Mutating a minibinder against a Centruroides GSK3B-interacting protein-like target

Target, the GSK3B-interacting protein-like sequence from Centruroides: MNNNSDQENGITWREEAESVISDVKFAVSGISISEILPLTERIVYLNIETKENRKMCLEMSPRGFRVVSESFDVIDPEHLQNTKYYETLYSLLDTHSPQYRQLFGNALVNKLSKLQC

Starting binder: SLFNKVKNEKVEKAMVLVLQVPPSPEVARRVDKFISEVKEAIELAKIDEEEALRRLLRAAGEFIDFLEDLLQ

The predicted pose of the binder on its target:
């Protein structure tokens, strides 16, 4: 397996997770890759605390993003039975964090306002 | 200057619109692109205000159209 396509996808997947984390970090209270749950070539788990002080563990995979529990570093089998896949972290946060939209917009306004001075 | 007046008017309009659009990585990326284009126009305005104004108007027009399309 010198082509190492699985390795390339695994590296890209972690880098994709880090990119997504960077995009939303200023609009949540905390977000990081789980160091406890398994990291595979196709799955990364994320711990997120929203500005509403809601904690979630998310699965990030080629199928998208889903909530796997309401605690950090935990997969809750009961959540898996009823969880929905979102195509993007942004749509998941827009659904689960009412303050996310406002904070995201305010951060962009702050960036733009610096052009006026 | 006319450049600064137009810049402030376009940036203010952009700020109003970004508060209304759904959050997305594309919006964030387009904000960063617009900021970069305005910064380049600010530097150009020091030596060629007319060309700087043309670039500012193009960048603002494209960005504001993008935001307004998201609002439908």
């Amino acid at each position: 397996m010198n082509n190492n396509s699985d390795q390339e996808n695994g590296i890209t997947w972690r880098e994709e997770a880090e990119s997504v984390i960077s995009d939303v970090k200023f609009a949540v209270s905390g977000i990081s890759i789980s160091e406890i749950l398994p990291l595979t070539e196709r799955i990364v788990y994320l711990n997120i605390e929203t500005k509403e002080n809601r904690k979630m563990c998310l699965e990030m995979s080629p199928r998208g993003f889903r909530v796997v529990s309401e605690s950090f570093d935990v997969i809750d089998p009961e959540h898996l039975q009823n969880t929905k896949y979102y195509e993007t972290l942004y749509s998941l946060l827009d659904t689960h964090s009412p303050q996310y939209r406002q904070l995201f917009g305010n951060a962009l306004v702050n960036k733009l306002s610096k052009l006026q001075c | 200057s006319l450049f600064n007046k137009v810049k402030n008017e376009k940036v203010e309009k952009a700020m109003v619109l970004v508060l209304q659009v759904p959050p997305s990585p594309e919006v964030a990326r387009r904000v960063d692109k617009f900021i970069s284009e305005v910064k380049e126009a600010i530097e150009l305005a020091k030596i060629d205000e007319e060309e700087a104004l043309r670039r500012l108007l193009r960048a603002a027009g494209e960005f504001i159209d993008f935001l307004e399309d998201l609002l439908q």

All structures and binding outcomes here were predicted by computer, and none was measured experimentally.

1. With Met15Glu in the binder's first helix, affinity was predicted to stay put. Glutamate kept methionine's contacts with target Val109, Leu112 and Ser113 and added hydrogen bonds to Gln116 and the Ser113 backbone. Binder Asn8, however, lost its backbone hydrogen bond to target Gln116, which may have offset the gain. The starting binder remained the template, the best design so far and the basis for the next.

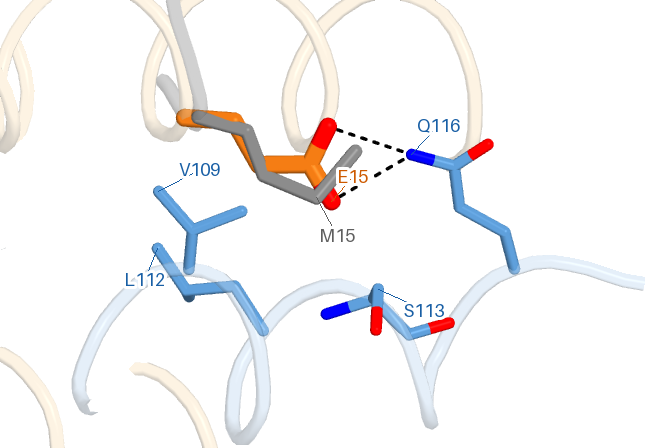
Met15Glu near target Val109, Leu112, Ser113 and Gln116, with the old side chain gray, the new one orange and target residues blue. In every panel, a dashed line is a polar contact in that particular model; a bond that most other predictions lack is treated as absent in the text.

2. Ala28Thr, in the second helix, was computed to be favorable. Alanine had only grazed target Phe104 and Leu108; threonine did likewise and also brushed Lys111. Binder Val27 now settled against target Phe104, so the benefit may have come indirectly, through a neighbor's fit. This design became the template.

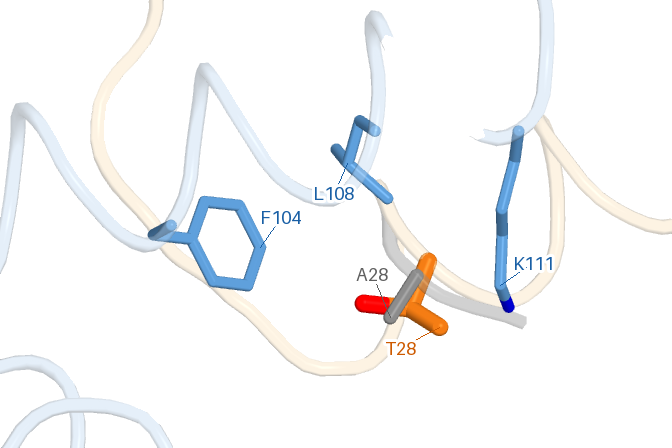
Ala28Thr near target Phe104, Leu108 and Lys111.

3. Swapping in Met15Ile + Leu19Lys + Thr28Pro gave a weaker predicted binder. Ile15 no longer reached target Ser113, and Lys19 held Val109 but lost Gly105. Pro28 sat more firmly on target Phe104 and Leu108, although proline can strain a helix. No single mutation could be blamed, and the template stood.

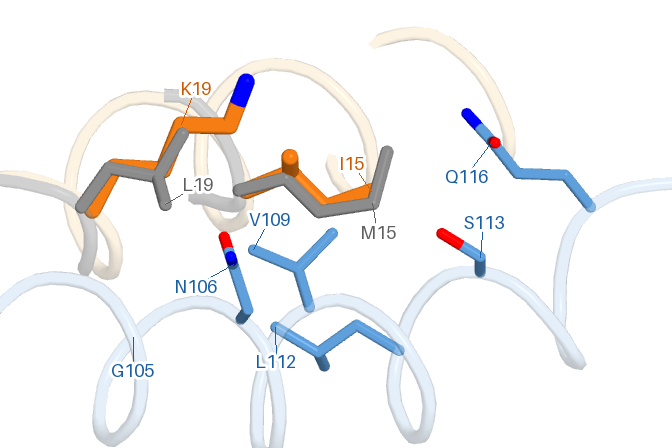
Met15Ile and Leu19Lys near target Gly105, Val109, Leu112 and Ser113.

4. Checked in silico, Pro25Ile looked like a downgrade. Both residues lay against target Tyr90, so the contacts did not explain the loss. Position 25 opens the second helix, where proline's ring often fits well and may steady the turn from the preceding loop.

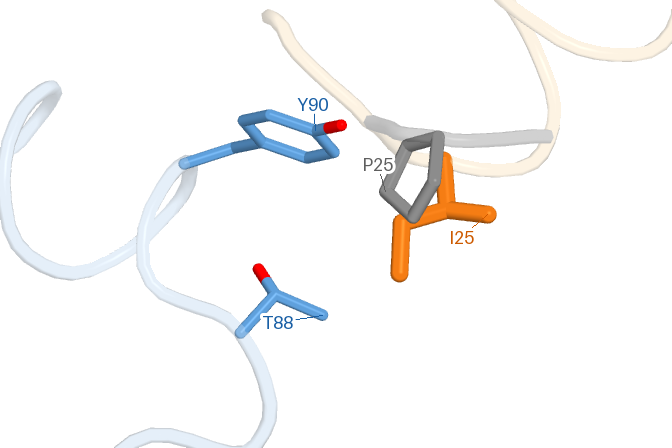
Pro25Ile near target Thr88 and Tyr90.

5. With Met15Ile + Val18Trp + Pro23Glu, affinity was expected to fall sharply. The complex could not be modelled reliably, leaving the new contacts unknown. In the template, Val18 had met target Leu108 and Leu112, while Pro23, in the binder's loop, had nestled among target Asp94, Tyr100, Arg101 and Phe104. Tryptophan's bulk or a charge beside that aspartate might each have been disruptive.

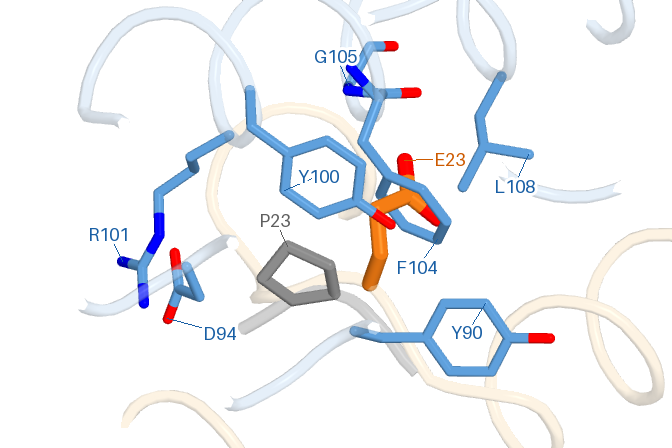
Pro23Glu, laid onto the earlier design's pose, near target Asp94, Tyr100, Arg101 and Phe104.

6. Pro25Val was predicted to be unfavorable. Valine preserved the contact with target Tyr90, just as isoleucine had. Since both branched, hydrophobic replacements fell short, proline's backbone shape probably mattered more than its greasy surface.

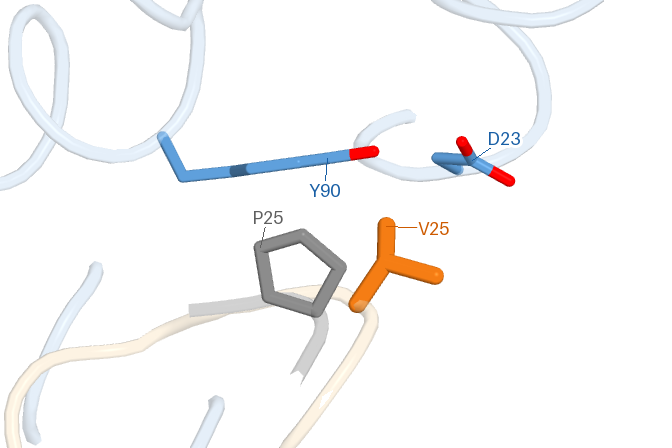
Pro25Val near target Asp23 and Tyr90.

7. Swapping Ser24Glu into the loop gave a much stronger predicted binder. Like serine, glutamate merely skimmed target Tyr90 and Phe104. The changes lay nearby: binder Pro23 gained a backbone hydrogen bond to target Tyr100, and binder Val27 moved from target Phe104 to Leu108. A better-seated loop was a plausible cause, and this design became the template.

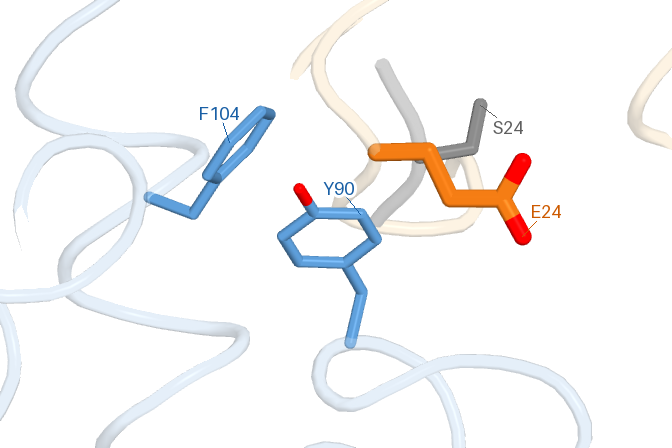
Ser24Glu near target Tyr90 and Phe104.

8. In silico, Gln20Glu looked like a step down. Glutamine, at the end of the first helix, had made a backbone hydrogen bond with target Arg101, whereas glutamate hardly reached that residue. Opposite charges produced no salt bridge here, and the lost bond may have explained the decline.

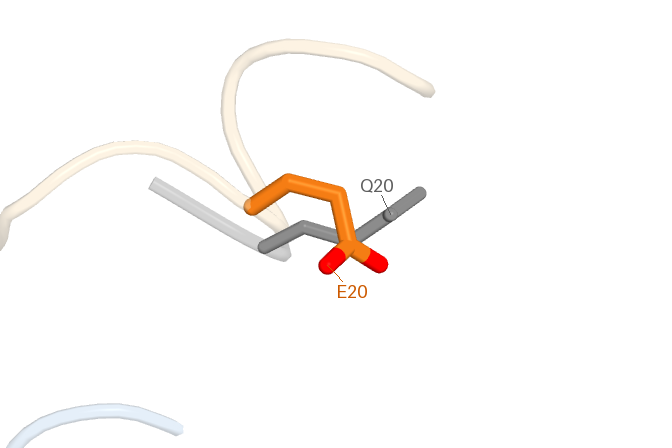
Gln20Glu, with no target residue close enough to be drawn.

9. With Met15Lys + Lys33Glu + Arg58Glu, affinity was expected to hold steady. Lys15 stayed against target Val109 and Leu112 and hydrogen-bonded to Ser113 and Gln116, while binder Val27 regained target Phe104. Positions 33 and 58, in the second and third helices, had no lasting contact with the target before or after. Position 15 seemed to tolerate long side chains of either charge, but the template was unchanged.

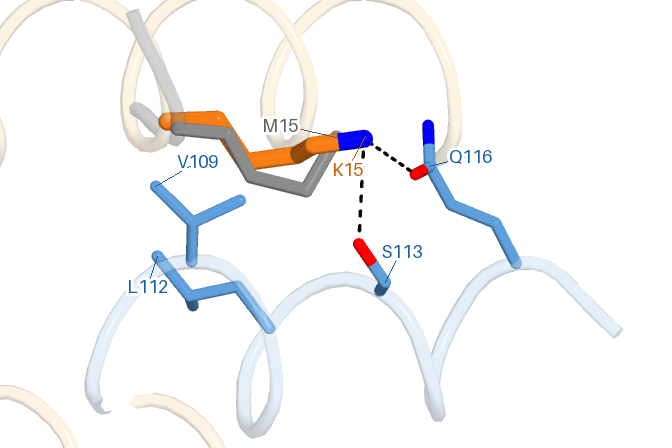
Met15Lys near target Val109, Leu112, Ser113 and Gln116.

10. Pro23Gly was computed to be highly unfavorable. Glycine made backbone hydrogen bonds to target Asp94 and Tyr100, but proline's close fit against those residues, Arg101 and Phe104 was gone. Binder Asn8 also lost its bond to target Gln116. Removing the ring probably both emptied a pocket and loosened the loop.

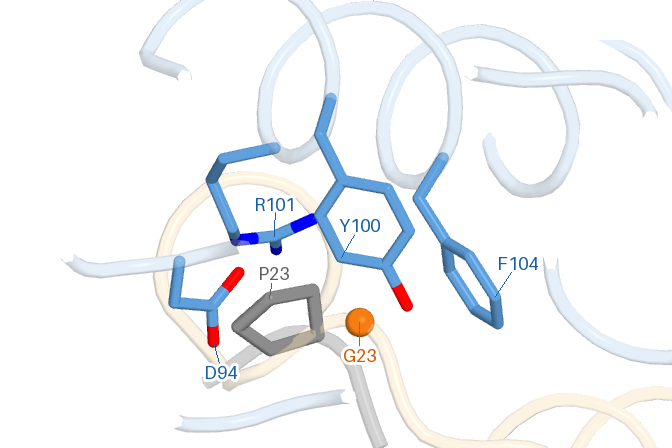
Pro23Gly near target Asp94, Tyr100, Arg101 and Phe104.

11. Swapping in Leu19Ile + Pro23Val + Lys39Leu left a far weaker predicted binder, with no trustworthy placement on the target. In the template, Leu19 had covered target Gly105, Asn106 and Val109, and Lys39 had rested on Leu115. Given design 10, losing Pro23 was the leading suspect, though it was not isolated here.

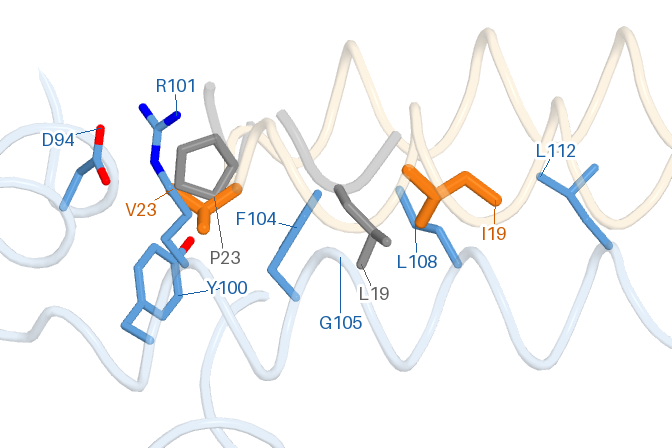
Pro23Val and Leu19Ile, laid onto the earlier design's pose, near target Asp94, Tyr100, Phe104 and Gly105.

12. Checked computationally, Leu19Tyr + Glu24Lys + Ile35Met looked like an upgrade. Tyrosine kept leucine's contacts, extended to target Gln102 and hydrogen-bonded to Asn106, suiting a patch that is partly polar. Lys24 lay against target Tyr90, and Met35 retained isoleucine's partners, Lys111, Leu112 and Leu115. Binder Val31 and Phe34 gained target Lys111 and Leu115 respectively, while binder Asn8 and Val18 lost target Gln116 and Leu112. The credit could not be divided, and all three mutations entered the template.

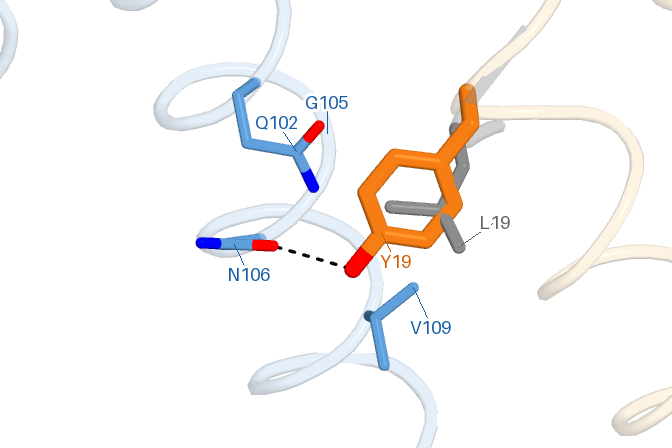
Leu19Tyr near target Gln102, Gly105, Asn106 and Val109.

13. With Pro23Phe, predicted affinity dropped steeply. The larger ring kept target Tyr100 and Phe104 and reached target Asp23, Val24, Phe26 and Tyr90, but gave up Asp94, Arg101 and the backbone hydrogen bond. Binder Val27 and Thr28 both came away from target Leu108. A broader footprint apparently could not replace proline's particular fit.

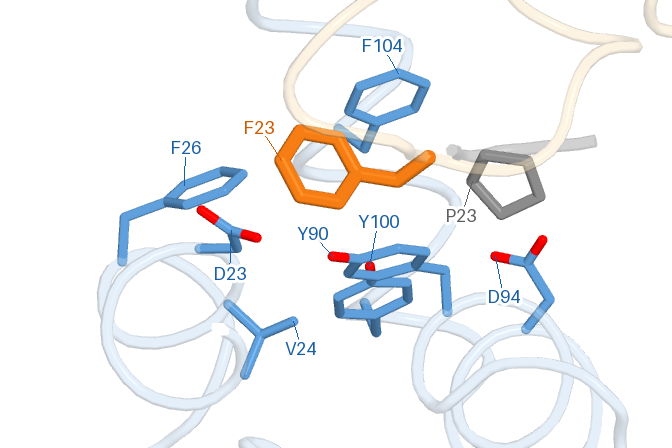
Pro23Phe near target Asp23, Val24, Phe26, Tyr90, Tyr100 and Phe104.

14. Pro22Glu + Lys24Val + Met35Trp was modelled as strongly unfavorable. Loop position 22 remained on the fringe of target Arg101, and Val24 only skimmed Tyr90. Trp35 hydrogen-bonded to the target's Lys111 backbone but lost Leu112. Binder Val27, Val31 and Phe34 lost target Leu108, Lys111 and Leu115 respectively. Tryptophan may have wedged the second helix away, but the loop mutations could equally have contributed.

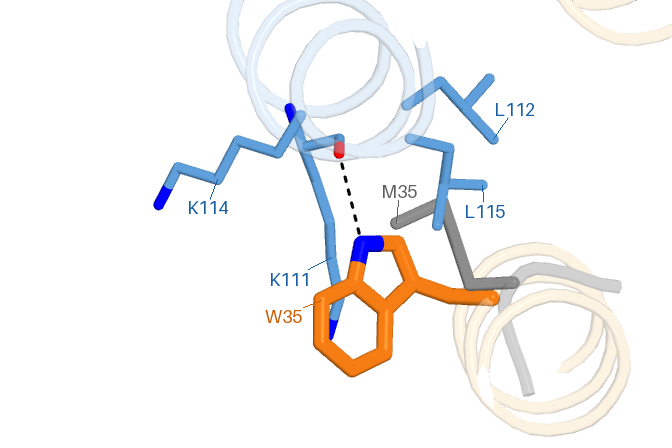
Met35Trp near target Lys111, Leu112, Lys114 and Leu115.

15. Swapping in Pro23Asn produced a much weaker predicted binder. Asparagine hydrogen-bonded to target Asp94 and still touched Tyr100 and Phe104, but lost Arg101 and the backbone bond to Tyr100. Binder Val27 again left target Leu108. As with glycine, new polar bonds seemed a poor trade for a rigid ring.

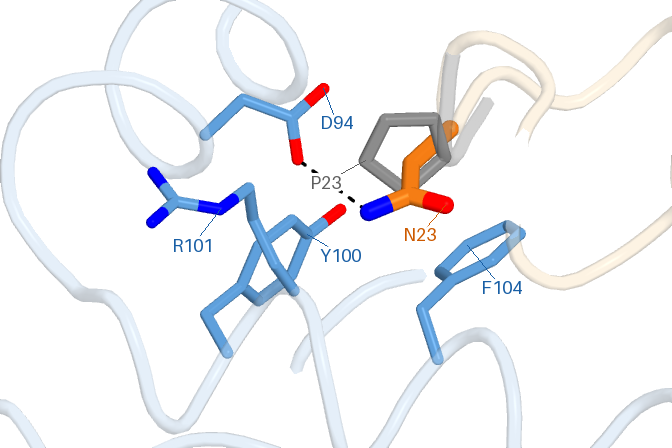
Pro23Asn near target Asp94, Tyr100, Arg101 and Phe104.

16. In silico, Lys24Trp looked like a major downgrade. Lysine had lain against target Tyr90, whereas tryptophan made only glancing contact with Tyr90 and Phe104. Binder Val27 slipped from target Leu108 back to Phe104, reversing the shift in design 7. This position seemed to prefer a long, flexible, charged side chain, perhaps because it let the loop seat properly.

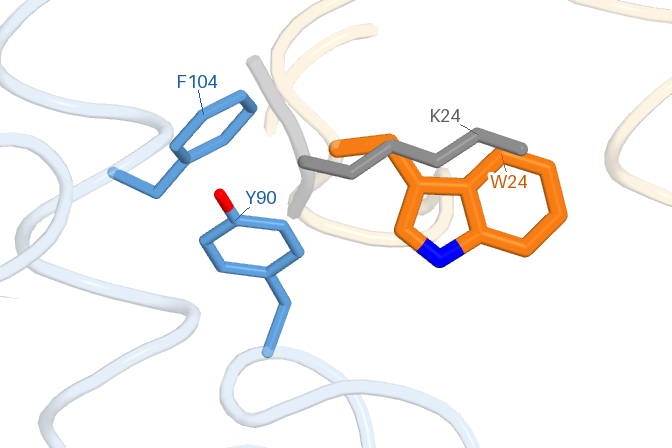
Lys24Trp near target Tyr90 and Phe104.

17. With Pro23Leu + Pro25Arg + Val27Ile, affinity was expected to decrease greatly, and no dependable bound structure emerged. The template's Pro23 had filled its pocket, Pro25 had touched target Asp23 and Tyr90, and Val27 had met Leu108. Replacing either proline alone had already hurt, so their joint loss was the likely cause.

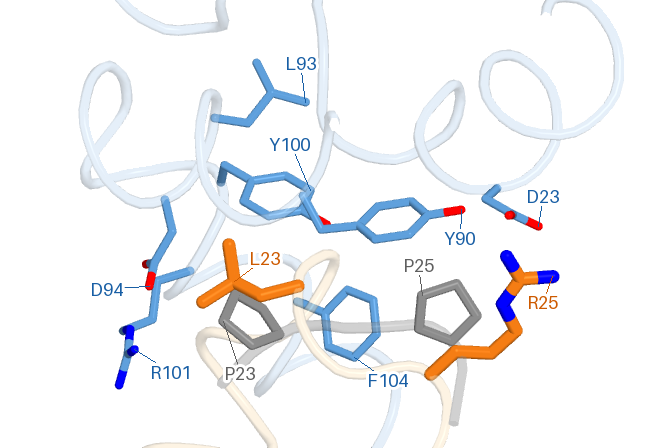
Pro23Leu and Pro25Arg, laid onto the earlier design's pose, near target Asp23, Tyr90, Asp94, Tyr100 and Phe104.

18. Val27Ile was computed to have essentially no effect. Isoleucine, larger by one methylene, leaned on target Leu108 as valine had. Its neutrality pointed further toward the proline replacements in design 17, and the template was retained.

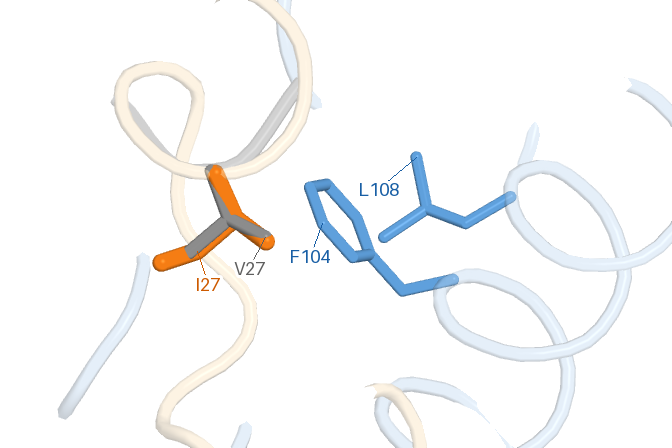
Val27Ile near target Phe104 and Leu108.

Design 12 was the best overall, predicted to bind far better than the start and with a confidently modelled interface. Relative to the starting binder, it carried Leu19Tyr + Ser24Lys + Ala28Thr + Ile35Met.

Final binder: SLFNKVKNEKVEKAMVLVYQVPPKPEVTRRVDKFMSEVKEAIELAKIDEEEALRRLLRAAGEFIDFLEDLLQ

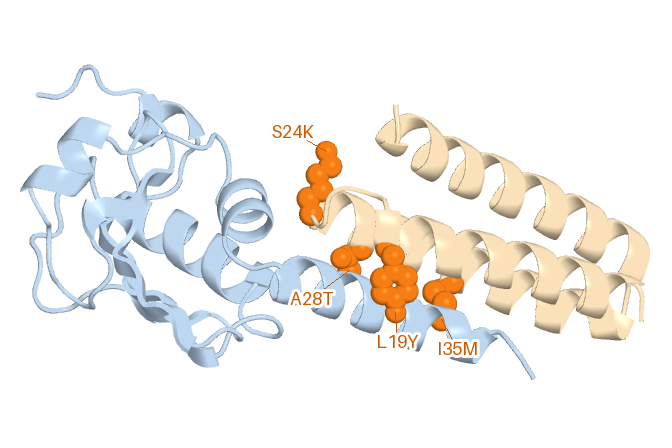
The whole final complex, with the target pale blue, the binder pale orange and side chains that differ from the start as orange spheres.

The predictions favored a binder that covered the target's helical stripe of Leu108, Val109, Leu112 and Leu115 with mostly nonpolar side chains: Val11, Met15, Val18, Val27, Thr28, Val31, Phe34, Met35 and Val38. Along its edge, binder Asp32 formed a salt bridge with target Lys111, and binder Lys7 and Lys39 met target Leu115. Position 15 also accepted long charged residues, and position 27 accepted isoleucine. Tyr19, facing target Gln102 and Asn106, and Met35 were favored only as part of a combination.

Above all, the predictions favored Pro23 in the pocket of target Asp94, Tyr100, Arg101 and Phe104, supported by glutamate or lysine at 24 and by Pro25 against target Tyr90. They argued against replacing either proline, putting tryptophan at 24 or turning Gln20 into glutamate, and less certainly against tryptophan at 18 or 35.